Scientist: A phenylalanine stands out on the helical site of our target, rubrerythrin from Thermotogales. We start from an 83-residue minibinder.

Target: MSIEDILKVAENFEIEGFKFYKEKKEEVKNKLAREVLEFLQEMEKEHTEYIRKIRKALEEEEEIPVAPLDTTKDFFNERLRGQKIEETPSEDDIKDLSILRMALLIEKDFVNYYDKAAERAKVMEDKTLESILINLREWEKGHVNLVKELILQIFEKNRLDLGFYPF

Starting binder: MSLLERRAELFERALDILLGDNDGVSVEELYRQARRANEEAIALYREAVRRGGGGEAEPLILFALKPIAQVYETIKAEYEASQ

The two are predicted to dock like this:
Amino acid sequence: MSIEDILKVAENFEIEGFKFYKEKKEEVKNKLAREVLEFLQEMEKEHTEYIRKIRKALEEEEEIPVAPLDTTKDFFNERLRGQKIEETPSEDDIKDLSILRMALLIEKDFVNYYDKAAERAKVMEDKTLESILINLREWEKGHVNLVKELILQIFEKNRLDLGFYPF
Amino acid sequence: MSLLERRAELFERALDILLGDNDGVSVEELYRQARRANEEAIALYREAVRRGGGGEAEPLILFALKPIAQVYETIKAEYEASQ
Repeated sequence: MSIEDILKVAENFEIEGFKFYKEKKEEVKNKLAREVLEFLQEMEKEHTEYIRKIRKALEEEEEIPVAPLDTTKDFFNERLRGQKIEETPSEDDIKDLSILRMALLIEKDFVNYYDKAAERAKVMEDKTLESILINLREWEKGHVNLVKELILQIFEKNRLDLGFYPF
Repeated sequence: MSLLERRAELFERALDILLGDNDGVSVEELYRQARRANEEAIALYREAVRRGGGGEAEPLILFALKPIAQVYETIKAEYEASQ
């Protein structure tokens, strides 16, 4: 599998993630969940654009573009840390949790893909590609944590045990 | 083992076929392995539907199969191009 194929598959996964968040952000009822899905939609767009620039730079033997700023930690600190959901529990929370479980699966799949792709780049002895893929893997781990925290807050709002909805 | 854990193992297997160190393995054999993994994912979906009789779990499981199908289609296209 070529470097081009690895990056093309990554781009396709990011595009599908973008489409998912674009659609599902309109379906969630919890305000904080909508804000998180909007953030993730923008992040998948930025990842897609970054990957496209990397592919172009590699084709033209140019310098690898500077990665866009990872704002996930800032978003977490501003919107989720210490956030208390003051709304009463509702039936919509269960539907929102189903959507958020799908989001968690997407983000875990990204982590897994980039981890495996980074190992492939290491076997190919391509240090530049390996570094790019490791950076993307760590970025997606931040998204996993963001979605997990949101799910946790909705469980606490509804007094649900995490064992009731295993991830 | 939960249905989602079984799905996760199938996705790992699909990724190992796509990205793993497959020196000495023919493109045709990789295609056969990917097809088998995809067939197992479909069987897992059918099992999930039978167990729940539908319901909210079915959309999650169907959604979870999509990345496995995407990997399979990628490998299939590479195999067909090699013919």

Colleague: That is the target's Phe13, and the binder's first and third helices lie against the surface around it. All structures and outcomes here are computed, not measured.

Scientist: Comparing each step with the running best, what would you expect the binder mutation F63Y to do to binding?

Colleague: Probably nothing, so the starting design stays. On the binder's third helix, Phe63 rests against target Phe20, Met102 and Ile106. Tyrosine trades the Ile106 contact for a hydrogen bond to target Glu23, perhaps an even exchange.

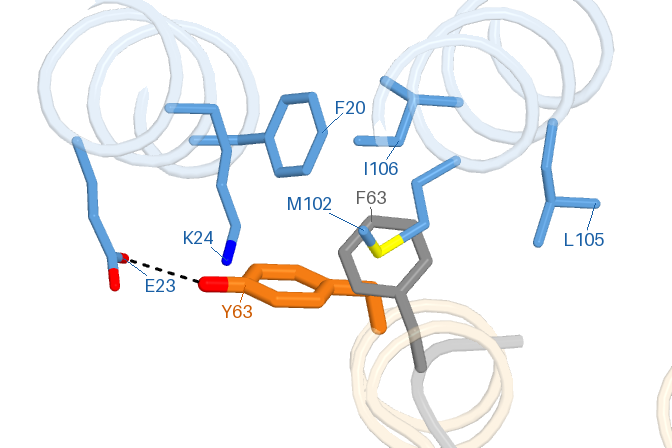
F63Y near target Phe20, Glu23, Met102 and Ile106, with the old side chain gray, the new one orange and target residues blue. Here and below, any dashes link polar atoms that lie close in one sampled model; the text goes by what most predictions agree on, which may be fewer bonds.

Scientist: Does Q70I+E73N improve the fit?

Colleague: Yes, predicted binding improves, and this becomes the running best. Binder Gln70 touches target Phe13, while isoleucine also reaches Val9 and Asn12, plausibly suiting this largely nonpolar patch. Binder position 73 has no lasting contact either way, though the pair shares the credit.

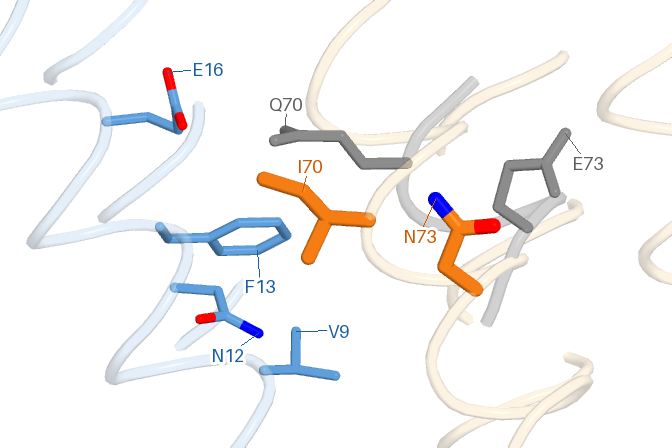
Q70I+E73N with target Val9, Asn12, Phe13 and Glu16.

Scientist: Describe the change in predicted affinity from E12Y+G20Q.

Colleague: It falls sharply. On the binder's first helix, Glu12 hydrogen-bonds to target Asn112 and forms a salt bridge with Lys116. Uncharged tyrosine merely leans on Asn112, and the binder shifts. Its loop position 20 only grazes target Arg120, before and after.

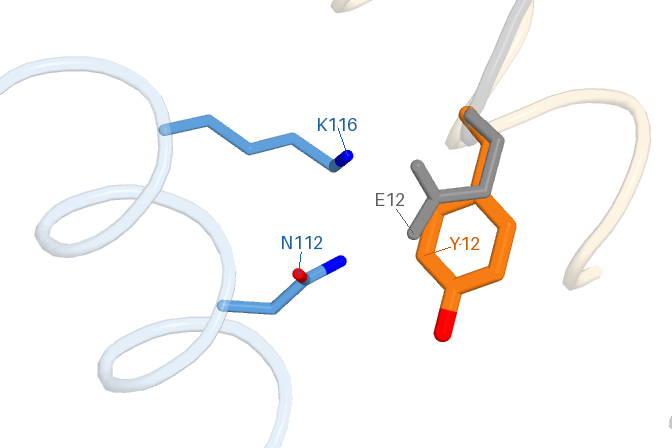
E12Y beside target Asn112 and Lys116.

Scientist: What should L19W do to binding strength?

Colleague: Probably weaken it greatly. Binder Leu19, ending the first helix, nestles among target Ile6, Tyr113, Lys116, Ala117 and Arg120. Tryptophan reaches Met1 and Asp5 and hydrogen-bonds to Tyr113, but leaves Lys116 and Ala117, suggesting it is too bulky for the same niche.

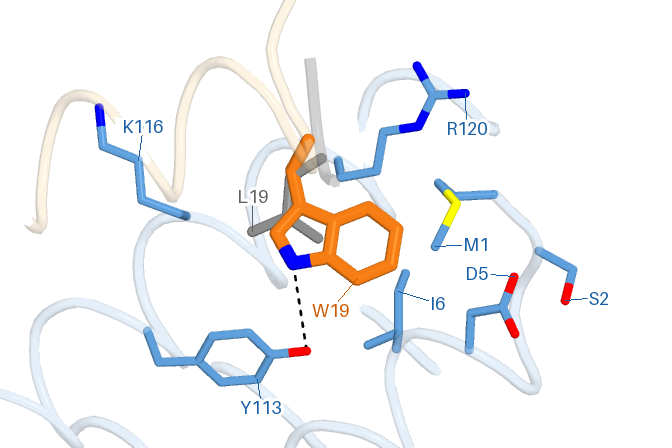
L19W among target Met1, Asp5, Ile6, Tyr113 and Arg120.

Scientist: Does E12D+L15E make the surfaces more complementary?

Colleague: No, modelled binding is far worse, and the binder sits differently. Its shorter Asp12 loses target Asn112 and Lys116. Binder Leu15 lies against target Tyr113 and Lys116, whereas glutamate ends up at Leu152. Lost reach and a charge in a greasy spot may both contribute.

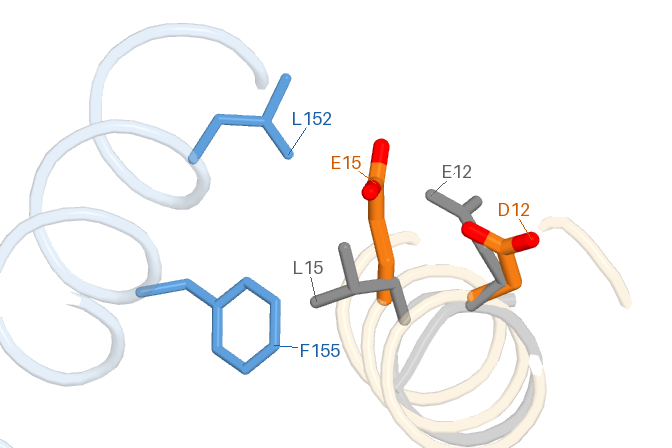
E12D+L15E with target Leu152 and Phe155, the old binder overlaid on the new pose.

Scientist: How does predicted affinity respond to L19S?

Colleague: It drops steeply. Serine gives up leucine's packing and only brushes target Lys116 and Arg120. Together with tryptophan, this suggests the niche wants a medium-sized hydrophobic side chain.

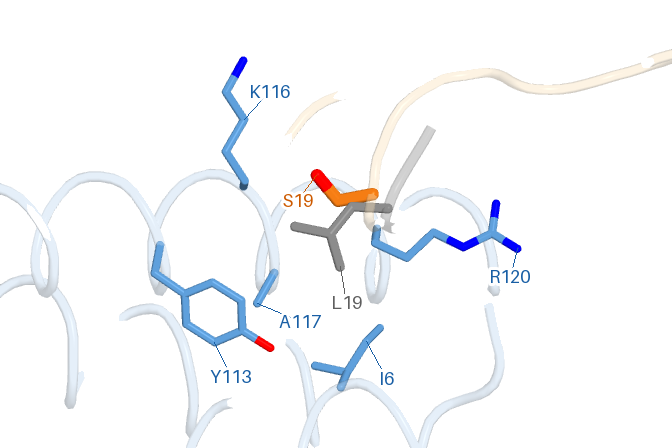
L19S facing target Ile6, Tyr113, Lys116, Ala117 and Arg120.

Scientist: What would you expect from P59Q+E78H?

Colleague: Probably stronger binding, and both mutations join the running best. On the third helix, binder Glu78 touches target Met1 but sits near the negative Asp5. Histidine keeps Met1 and hydrogen-bonds to Asp5, plausibly relieving repulsion. Binder position 59 just skims target Met102 either way, but its contribution cannot be separated.

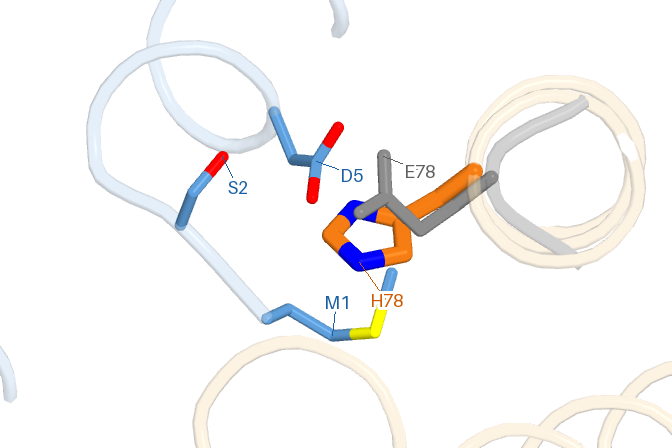
E78H near target Met1, Ser2 and Asp5.

Scientist: Is the interface better matched with L15W+L60W?

Colleague: No, predicted binding worsens greatly. Binder Trp15 adds target Phe13 to leucine's contacts, and binder Trp60 extends beyond target Met102 to Leu105 and Phe167. But the binder's Phe11 and Val71 lose Phe13, so the large rings may displace existing packing.

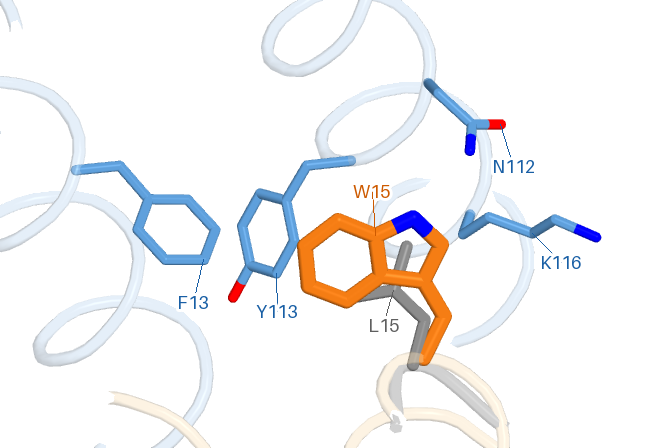
L15W among target Phe13, Asn112, Tyr113 and Lys116.

Scientist: What happens to predicted affinity with F63W+V71P?

Colleague: It falls. Binder Trp63 keeps target Phe20 and gains Lys19, but leaves Met102 and Ile106. Binder Pro71 touches target Phe13 as valine does, though proline may strain the third helix.

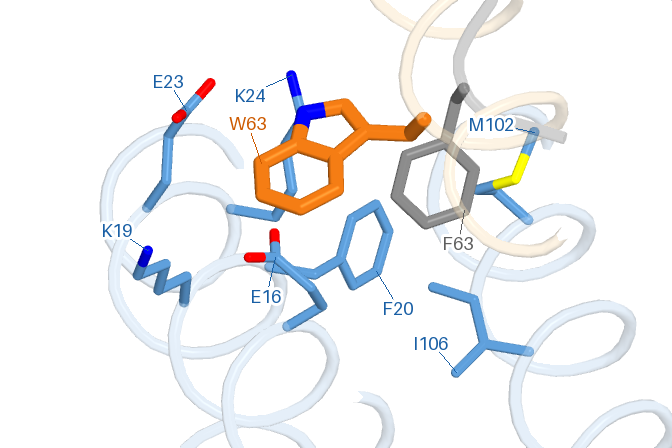
F63W with target Lys19, Phe20, Met102 and Ile106.

Scientist: Would you expect A37L+T74V to alter binding?

Colleague: Probably not, so neither is kept. Position 37, on the binder's second helix, makes no stable target contact. Binder Thr74 meets target Asp5 and Val9, and the similarly sized valine keeps both while adding Lys8.

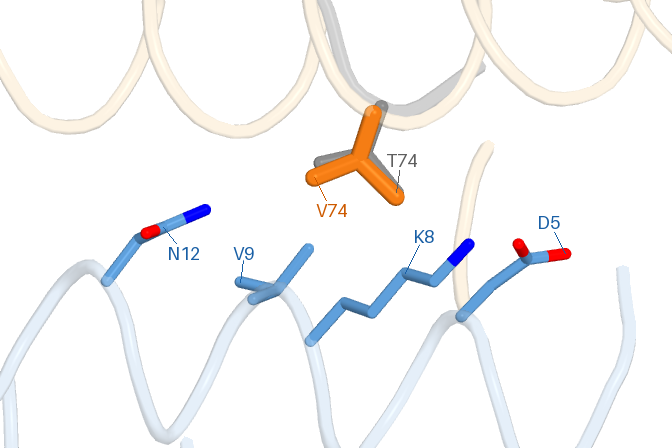
T74V beside target Asp5, Lys8 and Val9.

Scientist: Does D21Y+V71F improve complementarity?

Colleague: No, computed binding is much worse. Binder Val71 touches target Phe13, while the larger phenylalanine meets Val9 and Tyr113 instead, and binder Leu18 loses Val9. In the binder's loop, position 21 goes from grazing target Arg120 to resting on Val123.

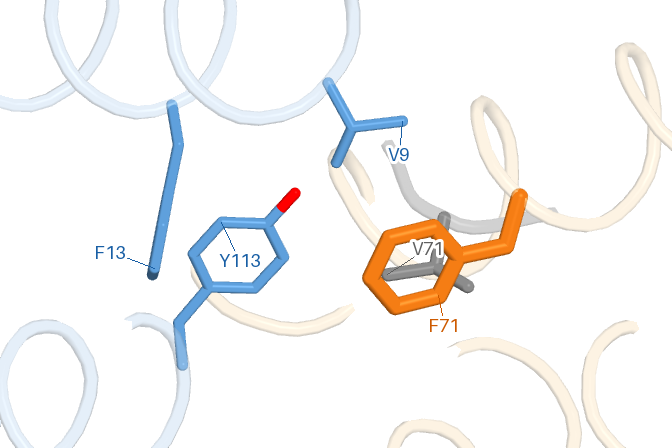
V71F among target Val9, Phe13 and Tyr113.

Scientist: Describe the predicted affinity after D21T+V71L.

Colleague: It falls sharply. Binder position 21 still hardly reaches target Arg120, while leucine at 71 swaps target Phe13 for Val9. Binder Leu18 loses target Val9 and Tyr113. Extra bulk at 71 may crowd its neighbors, although both enlargements also come with the loss of binder Asp21.

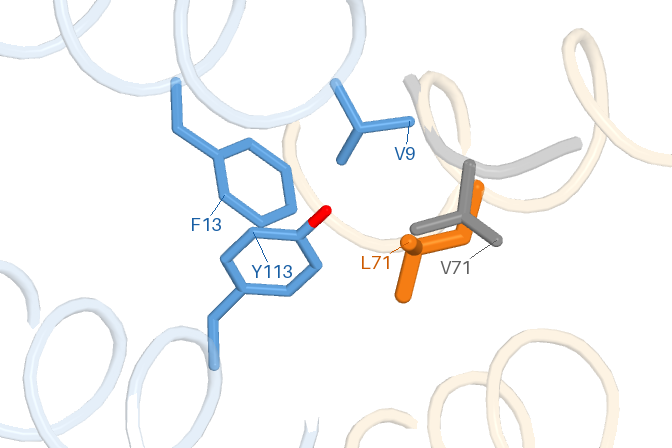
V71L with target Val9, Phe13 and Tyr113.

Scientist: What, if anything, should F63L do to binding?

Colleague: Probably nothing, and phenylalanine stays. Leucine covers the same target Phe20, Met102 and Ile106, so an aromatic ring seems unnecessary on this hydrophobic patch.

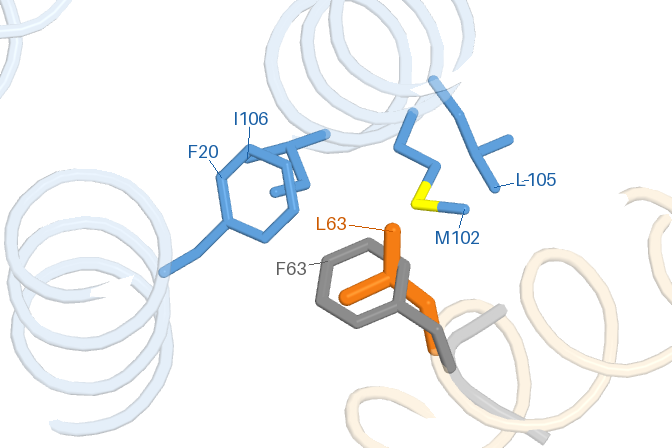
F63L against target Phe20, Met102 and Ile106.

Scientist: Does T74G give a better fit?

Colleague: No, predicted binding is about unchanged, so threonine stays. Glycine loses the packing against target Asp5 and only skims Val9, which binder Ile70 also lets go. Threonine's side chain apparently contributes little.

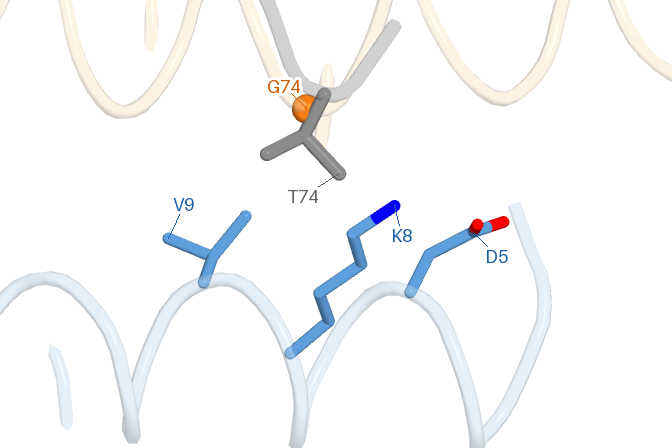
T74G near target Asp5, Lys8 and Val9.

Scientist: How does F63D+H78I change predicted affinity?

Colleague: It falls. Binder Asp63 retains target Met102 but loses Phe20 and Ile106, bringing charge to a nonpolar surface. Binder Ile78 still touches target Met1 and Asp5 but cannot make histidine's hydrogen bond. Either could be responsible.

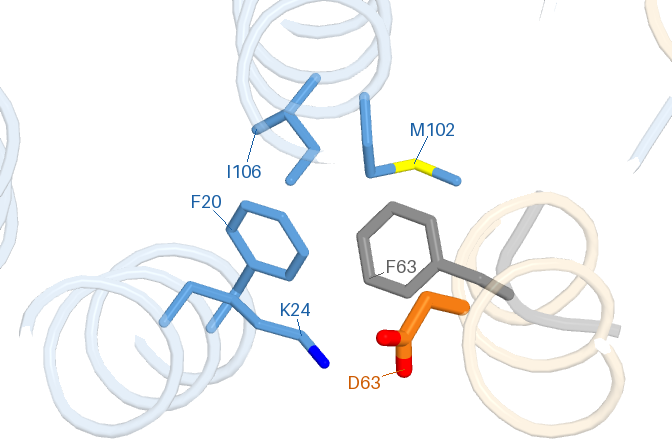
F63D with target Phe20, Lys24, Met102 and Ile106.

Scientist: What is your expectation for K66Y+T74Y?

Colleague: Probably much weaker binding. Binder Lys66 forms a salt bridge with target Glu16, which tyrosine only lies against. Binder Tyr74 adds target Met1, Lys8 and a hydrogen bond to Asp5, yet binder Leu19 loses target Ile6 and Arg120. The losses seem to outweigh the gains.

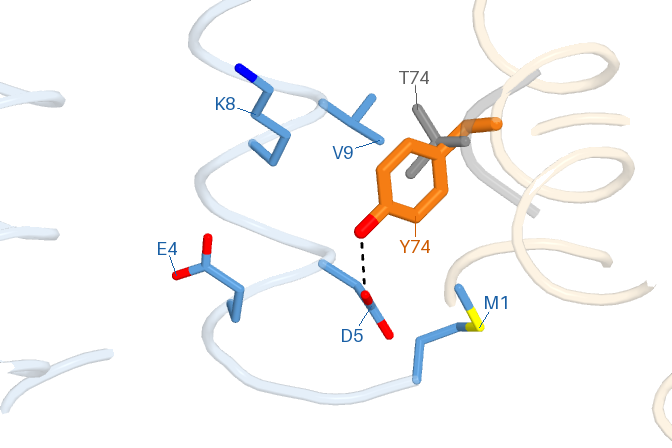
T74Y among target Met1, Asp5, Lys8 and Val9.

Scientist: Does E12Y+L19Q suit the target better?

Colleague: No, modelled binding worsens. Binder Tyr12 keeps a hydrogen bond to target Asn112 but forfeits the Lys116 salt bridge. Binder Gln19 retains most of leucine's packing and hydrogen-bonds to the backbone of target Tyr113, which may not repay the cost of burying a polar group.

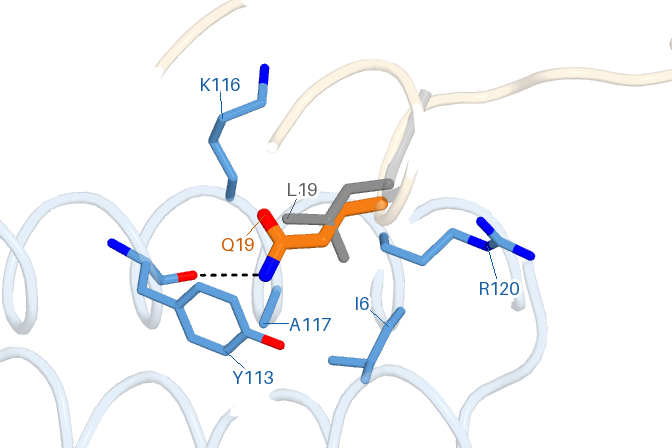
L19Q among target Ile6, Tyr113, Lys116, Ala117 and Arg120.

Scientist: Describe what P67F does to predicted affinity.

Colleague: It rises, giving a new running best. On the third helix, binder Pro67 touches target Phe13, while phenylalanine spans Phe13 and Tyr113. The ring probably suits these aromatic neighbors, and removing proline may also steady the helix.

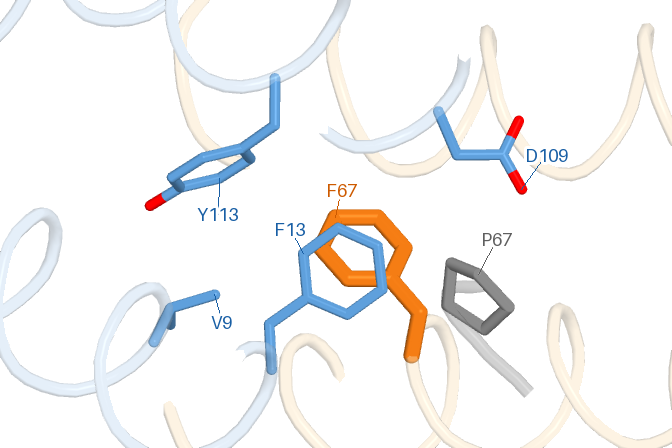
P67F with target Val9, Phe13, Asp109 and Tyr113.

Scientist: Which design is best overall?

Colleague: The one carrying P59Q+P67F+Q70I+E73N+E78H. It is predicted to bind far better than the start, with a confidently modelled interface.

Final binder: MSLLERRAELFERALDILLGDNDGVSVEELYRQARRANEEAIALYREAVRRGGGGEAEQLILFALKFIAIVYNTIKAHYEASQ

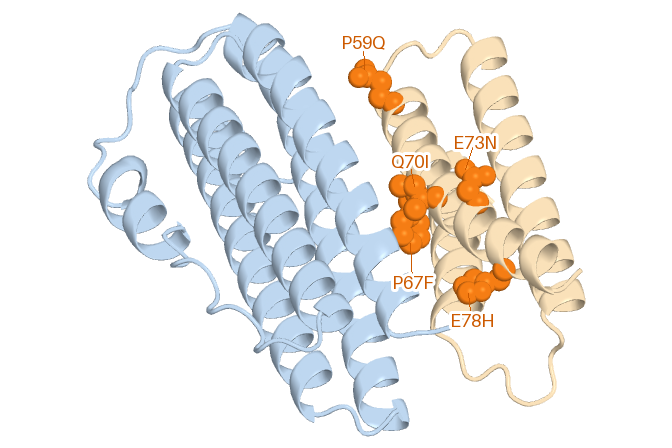
The final complex, with the target pale blue, the binder pale orange and side chains that differ from the start as orange spheres.

Scientist: So what does this target want from a binder?

Colleague: The predictions favor a closely fitted hydrophobic center over target Val9, Phe13 and Tyr113. On the binder, the clearest evidence is for an aromatic ring at 67 and leucine at 19. Paired mutations also point to isoleucine at 70, leucine at 15 and a compact valine at 71.

Around that center they favor matched polar partners: binder Glu12 with target Asn112, binder Lys66 with target Glu16, and histidine rather than an acid at binder position 78, beside target Asp5. Binder position 63 accepts phenylalanine, leucine or tyrosine, and 74 tolerates valine or glycine.

They disfavor tryptophan or serine at 19 and, less certainly, acids at 15 or 63, extra bulk or proline at 71, and tryptophans that gain contacts while their neighbors lose them.